# Reading minibinder mutations against a cupin

The binder in this tutorial covers a patch of strands and loops on a cupin from Alphaproteobacteria, where acidic side chains lie among prolines and other hydrophobic residues. All structures and changes in binding described here are computed, not measured.

Target sequence: MESLNRRSALVLGVALAPAIGLPQPAAAASMYGPDAGKEILPGIRQVDLGKWPINIATYKTAVATDYVFAPGSGFPDEAMKNDMICQIMEGEIWVKQGDKAYTAKAGHVFACAKDTFEEDKNQSNATAVMRVIDLMPA

Starting binder, 82 residues: SVAESLRAVEEGASLRETYIEFYQKGKEDPAYLEELRRAREAVAEELGRIPPEDPSFRRRLLASMLDYLEMLIEGAERALAQ

The binder meets this surface with helices 2 and 4. Each design is compared with the parent sequence, meaning the best one so far, and its mutations are carried forward only if it improves on that parent.

## R60F/G75F

Q: On helix 4, binder Arg60 forms a salt bridge with target Asp77 and rests on Phe117, while binder Gly75 grazes target Pro42. Does R60F/G75F gain or lose affinity?

A: It is predicted to lose a great deal. No reliable bound arrangement emerges, so contacts cannot show which mutation is responsible.

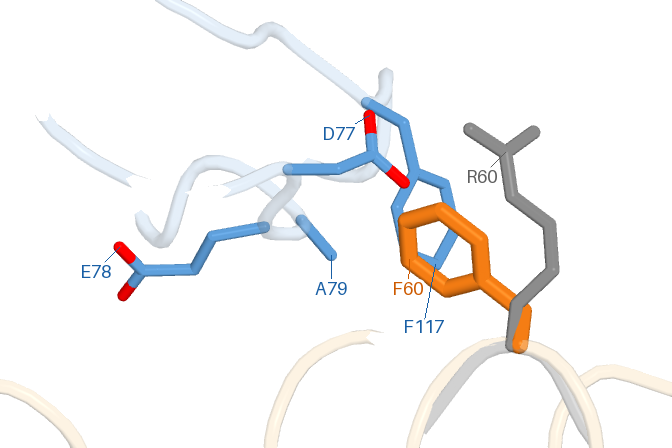
R60F laid onto the parent's pose, with the old side chain gray, the new one orange, and target Asp77, Glu78, Ala79 and Phe117 blue. Each close-up shows one of several predicted models, with close polar atoms joined by dashes; the text goes by what most predictions agree on, which may be fewer bonds.

## S64H/Y68M

Q: On helix 4, binder Ser64 hydrogen-bonds to the backbone of target Asp77, and binder Tyr68 lies against target Pro76 and Glu78, hydrogen-bonding to the latter. Does S64H/Y68M help or hurt?

A: It hurts predicted binding badly. His64 only brushes target Pro76, Met68 makes no lasting contact, and binder Arg16 and Arg60 lose their salt bridges. New contacts elsewhere apparently cannot compensate.

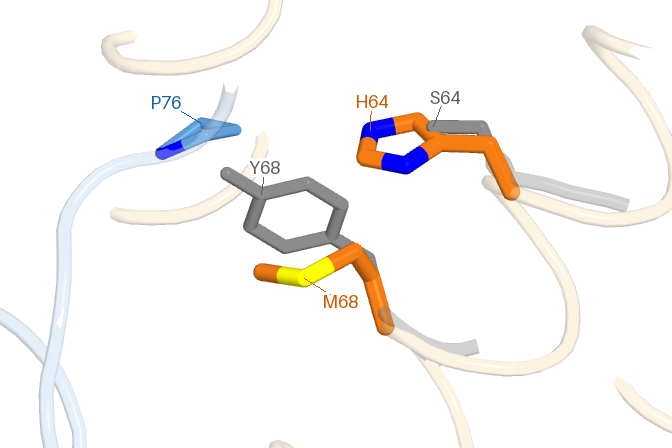
S64H/Y68M near target Pro76, with the old binder laid onto the new pose.

## Y23R

Q: Binder Tyr23, on helix 2, lies across target Glu39, Ile40, Leu41 and Pro42 and hydrogen-bonds to Glu39. Does Y23R bind more tightly than the parent sequence?

A: No, modelled binding is much weaker. Arg23 touches the same residues and forms a salt bridge with target Glu39, but binder Gln24 loses its bond to that residue's backbone. Charge pairing seems a poor substitute for the ring.

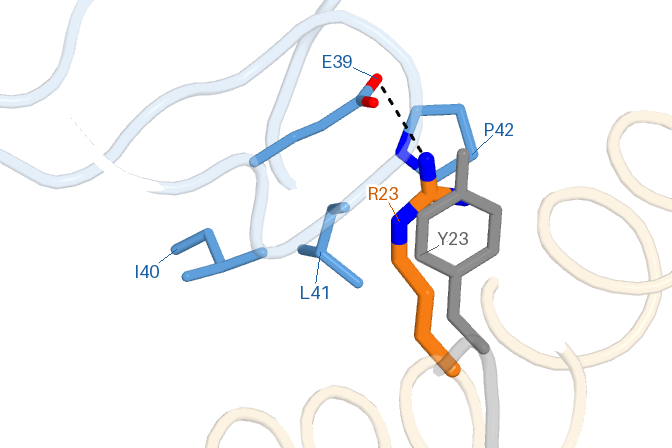
Y23R with target Glu39, Ile40, Leu41 and Pro42.

## R60I

Q: Binder Arg60, the partner of target Asp77 and Phe117, now changes alone. Is R60I a gain-of-affinity mutation?

A: No, it sharply reduces predicted affinity. Ile60 holds neither partner, and binder Asp67 and Tyr68 each lose some packing. Isoleucine lacks the charge and probably the reach.

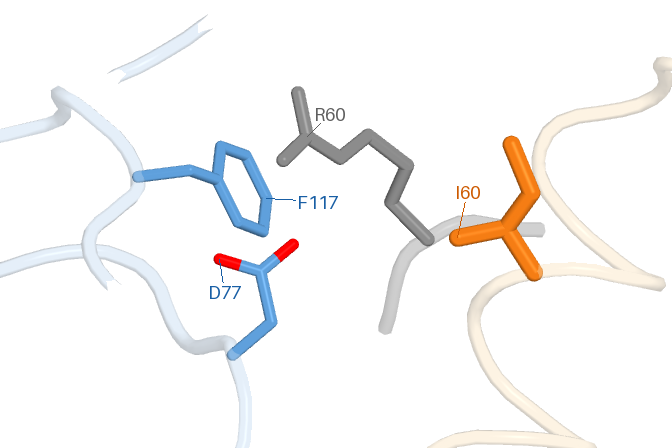
R60I with target Asp77 and Phe117.

## F57Y/D67A

Q: On helix 4, binder Phe57 leans on target Phe117, and binder Asp67 on target Pro76. Is F57Y/D67A an upgrade?

A: Yes, a predicted upgrade, and it becomes the parent sequence. Tyr57 and Ala67 keep the same partners. Removing a negative charge near target Asp77 and Glu78 may help, but neither mutation is tested alone.

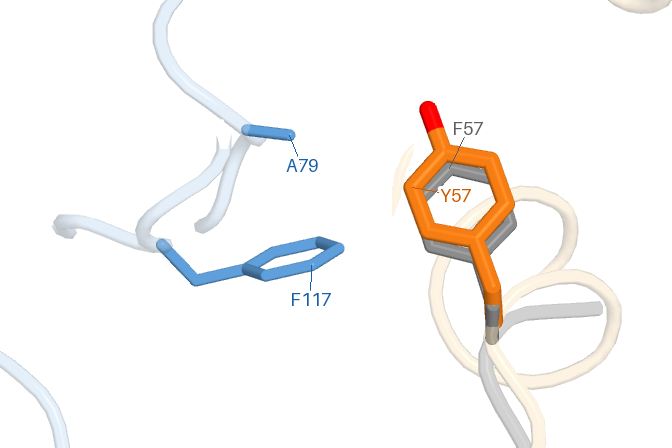
F57Y with target Ala79 and Phe117.

## E17Q/R60Y

Q: Binder Glu17, on helix 2, forms a salt bridge with target Lys81, while binder Arg60 holds target Asp77 and Phe117. Could E17Q/R60Y cost the binder some grip?

A: Yes, the computed grip loosens. Tyr60 still meets target Phe117, but Gln17 has no stable partner. Both salt bridges are gone, and either loss could matter.

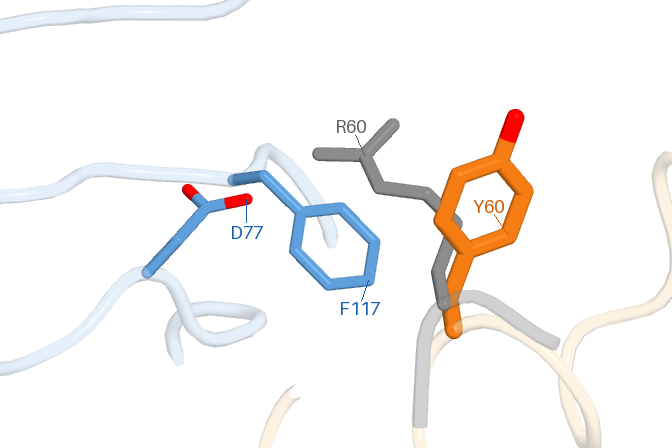
R60Y with target Asp77 and Phe117.

## I20R

Q: Binder Ile20, on helix 2, nestles against target Ile40 and Leu41. Does I20R gain or lose affinity?

A: It loses predicted affinity. Arg20 keeps target Ile40 but leaves Leu41 and sits near Lys38. Lost packing and repulsion between positive charges are plausible causes.

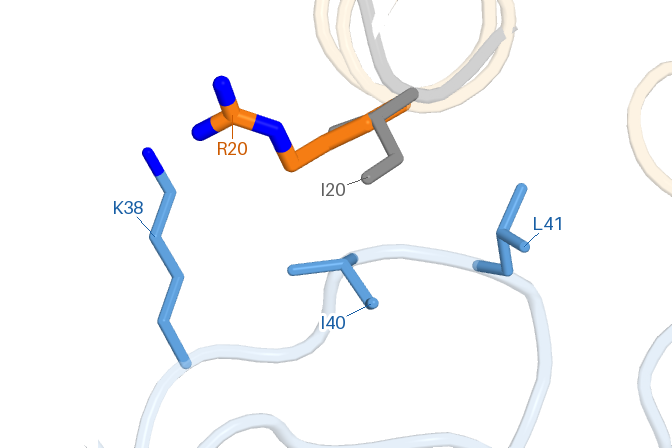
I20R with target Lys38, Ile40 and Leu41.

## Y68K

Q: In this parent, binder Tyr68 touches target Leu41, Pro76 and Glu78, with a hydrogen bond to Glu78. Does Y68K help or hurt?

A: It is predicted to hurt severely. Lys68 stays on target Pro76, forms a salt bridge with Glu78 and bonds to the Asp77 backbone. However, it misses Leu41, and binder Ala67 slips off target Pro76, suggesting that the broad ring matters more than added polar contacts.

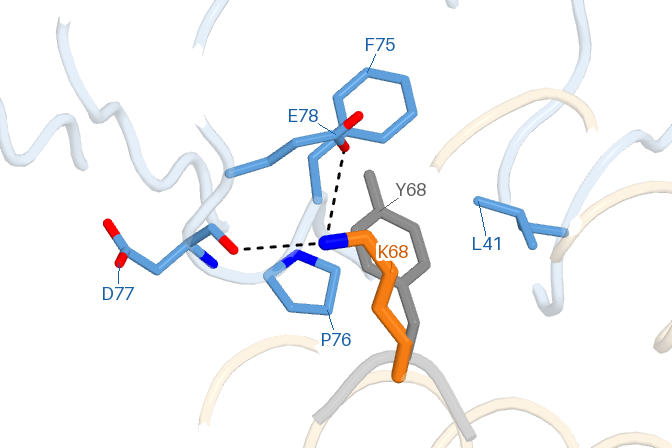
Y68K with target Leu41, Phe75, Pro76, Asp77 and Glu78.

## A67V

Q: Binder Ala67 sits against target Pro76. Does A67V bind more tightly than the parent sequence?

A: No, modelled binding is essentially unchanged, so alanine stays. Val67 meets the same proline, and its extra bulk seems to add nothing.

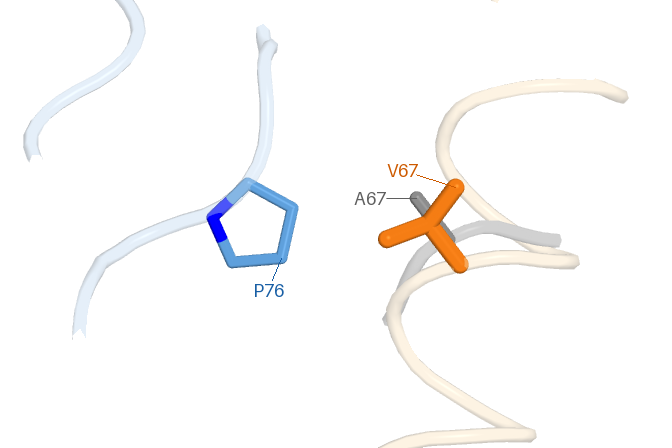
A67V with target Pro76.

## I20Y

Q: Binder Ile20 offers a branched hydrocarbon surface to target Ile40 and Leu41. Is I20Y a gain-of-affinity mutation?

A: No, predicted affinity falls steeply. Like arginine, Tyr20 retains target Ile40 but loses Leu41. The site probably suits a compact shape that can touch both.

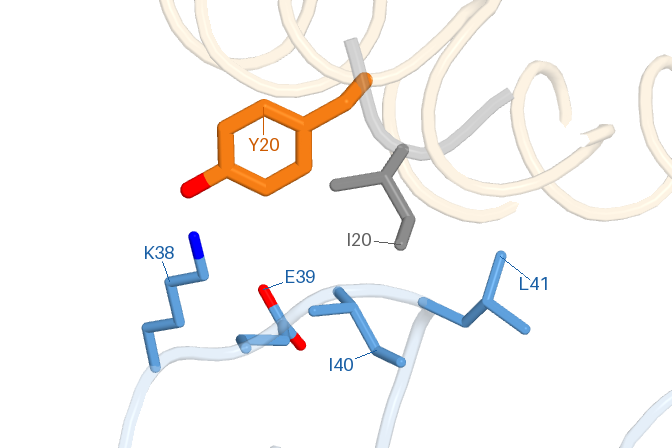
I20Y with target Lys38, Glu39, Ile40 and Leu41.

## K25R/L61N

Q: Neither binder Lys25 on helix 2 nor Leu61 on helix 4 touches the target consistently. Is K25R/L61N an upgrade?

A: No, the prediction is more of a sidegrade, and the parent sequence stands. Both new residues also stay clear of the target, which may explain the tolerance.

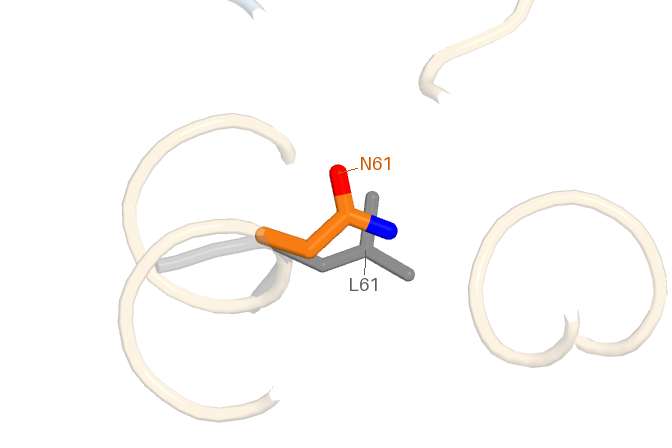
L61N, with no target residue close enough to draw.

## Y23L

Q: Binder Tyr23 spans target Glu39 through Pro42. Could Y23L cost the binder some grip?

A: Yes, the modelled grip loosens greatly. Leu23 reaches only target Glu39 and Leu41, without the hydrogen bond, and binder Ile20, Gln24 and Met71 also lose contacts. Being hydrophobic appears insufficient here.

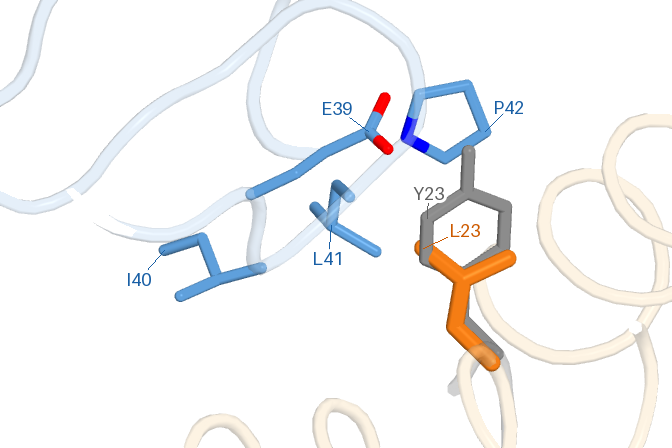
Y23L with target Glu39, Ile40, Leu41 and Pro42.

## L15V/R60H

Q: Binder Leu15, on helix 2, skims target Glu78, and binder Arg60 engages target Asp77 and Phe117. Does L15V/R60H gain or lose affinity?

A: Neither; predicted affinity is conserved, and the pair is not kept. Val15 settles against target Glu78, while His60 hydrogen-bonds to target Asp77 and retains Phe117. Histidine may preserve arginine's dual role, though the two mutations could also offset each other.

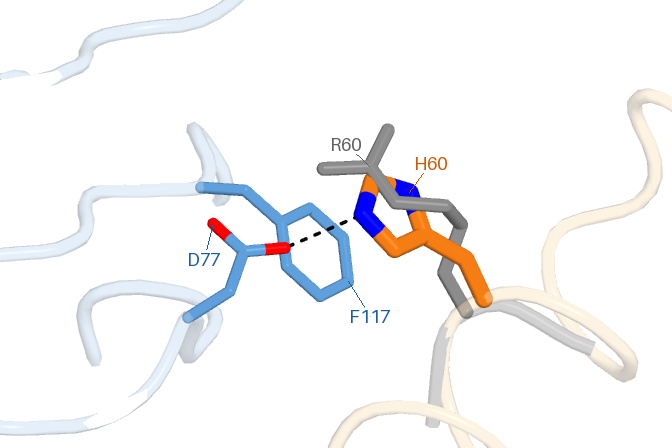
R60H with target Asp77 and Phe117.

## Y23T

Q: Binder Tyr23 combines a hydrogen bond to target Glu39 with packing that extends to Pro42. Does Y23T help or hurt?

A: It hurts computed binding heavily. Thr23 touches only target Ile40, bonding to its backbone. Taken with arginine and leucine, this suggests that the site rewards tyrosine's broad ring and polar tip.

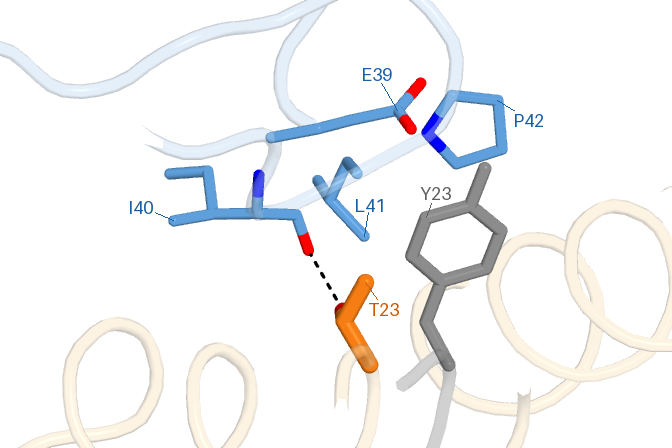
Y23T with target Glu39, Ile40, Leu41 and Pro42.

## L72F

Q: Binder Leu72, on helix 4, makes glancing contact with target Pro42. Does L72F bind more tightly than the parent sequence?

A: No, binding is expected to be far weaker. Phe72 rests more fully on that proline, and contacts appear elsewhere, so the contacts do not explain the loss.

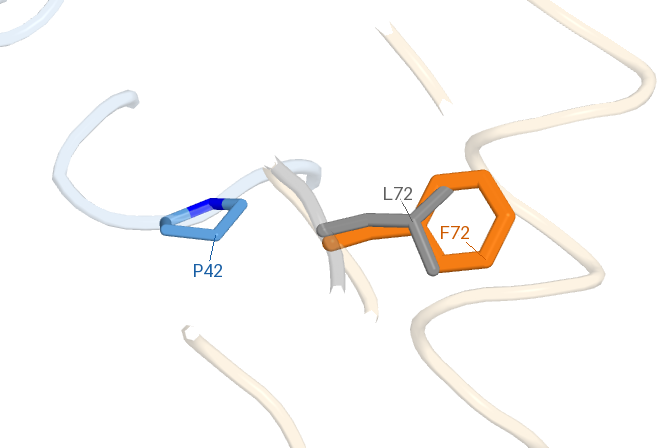
L72F with target Pro42.

## Y19M

Q: Binder Tyr19, on helix 2, only just reaches target Leu41. Is Y19M a gain-of-affinity mutation?

A: Yes, predicted affinity improves, and this becomes the parent sequence. Met19 touches target Leu41 just as lightly, leaving the cause unclear. A flexible side chain might fit better at the interface's edge.

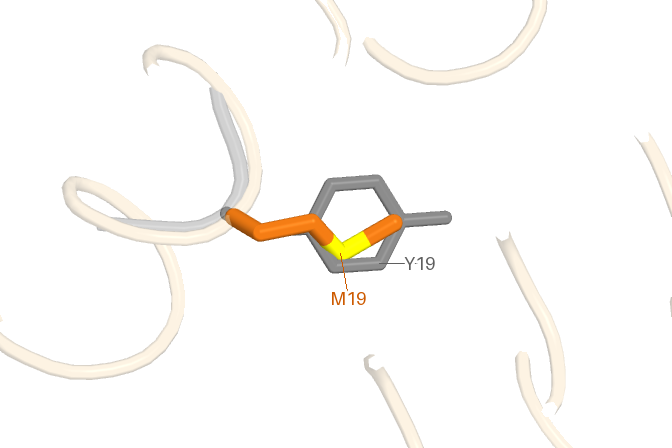
Y19M, with no target residue close enough to draw.

## R60L

Q: Binder Arg60 still pairs with target Asp77 and lies against Phe117. Is R60L an upgrade?

A: No, a predicted downgrade. Leu60 keeps target Phe117, which isoleucine does not, but offers Asp77 nothing. The missing polar interaction is the likely cost.

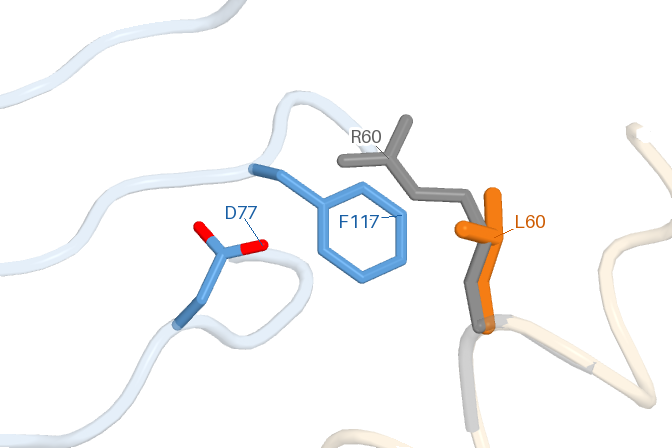
R60L with target Asp77 and Phe117.

## What this target wants from a binder

The best design carries Y19M/F57Y/D67A and is predicted to bind far better than the starting binder.

Its sequence: SVAESLRAVEEGASLRETMIEFYQKGKEDPAYLEELRRAREAVAEELGRIPPEDPSYRRRLLASMLAYLEMLIEGAERALAQ

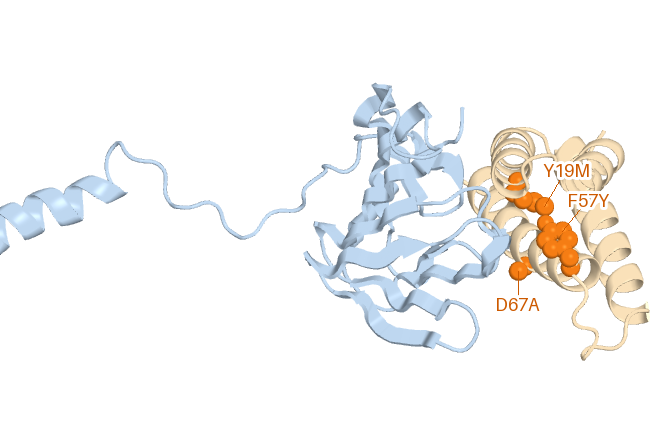
The final complex, with the target pale blue, the binder pale orange and the side chains changed by Y19M/F57Y/D67A as orange spheres.

Against target Glu39 through Pro42, the predictions favor close-fitting shapes: compact, hydrophobic Ile20 and aromatic Tyr23 on the binder. Backbone hydrogen bonds from binder Gln24 and packing from Met71 complete this patch, though neither position is varied.

Around target Pro76, Asp77, Glu78 and Phe117, they favor side chains that combine packing with a polar bond: binder Tyr68 and Arg60, with histidine a possible alternative at 60. Binder Arg16 adds a salt bridge and Ser64 a hydrogen bond to the target backbone. The binder's Tyr57 and Ala67 are favored as a pair, valine is tolerated at 67, and methionine is preferred to tyrosine at 19.

The predictions argue against purely hydrophobic residues at binder position 60, arginine or tyrosine at 20, phenylalanine at 72, and giving up the tyrosine at 23 or 68, even in exchange for a salt bridge.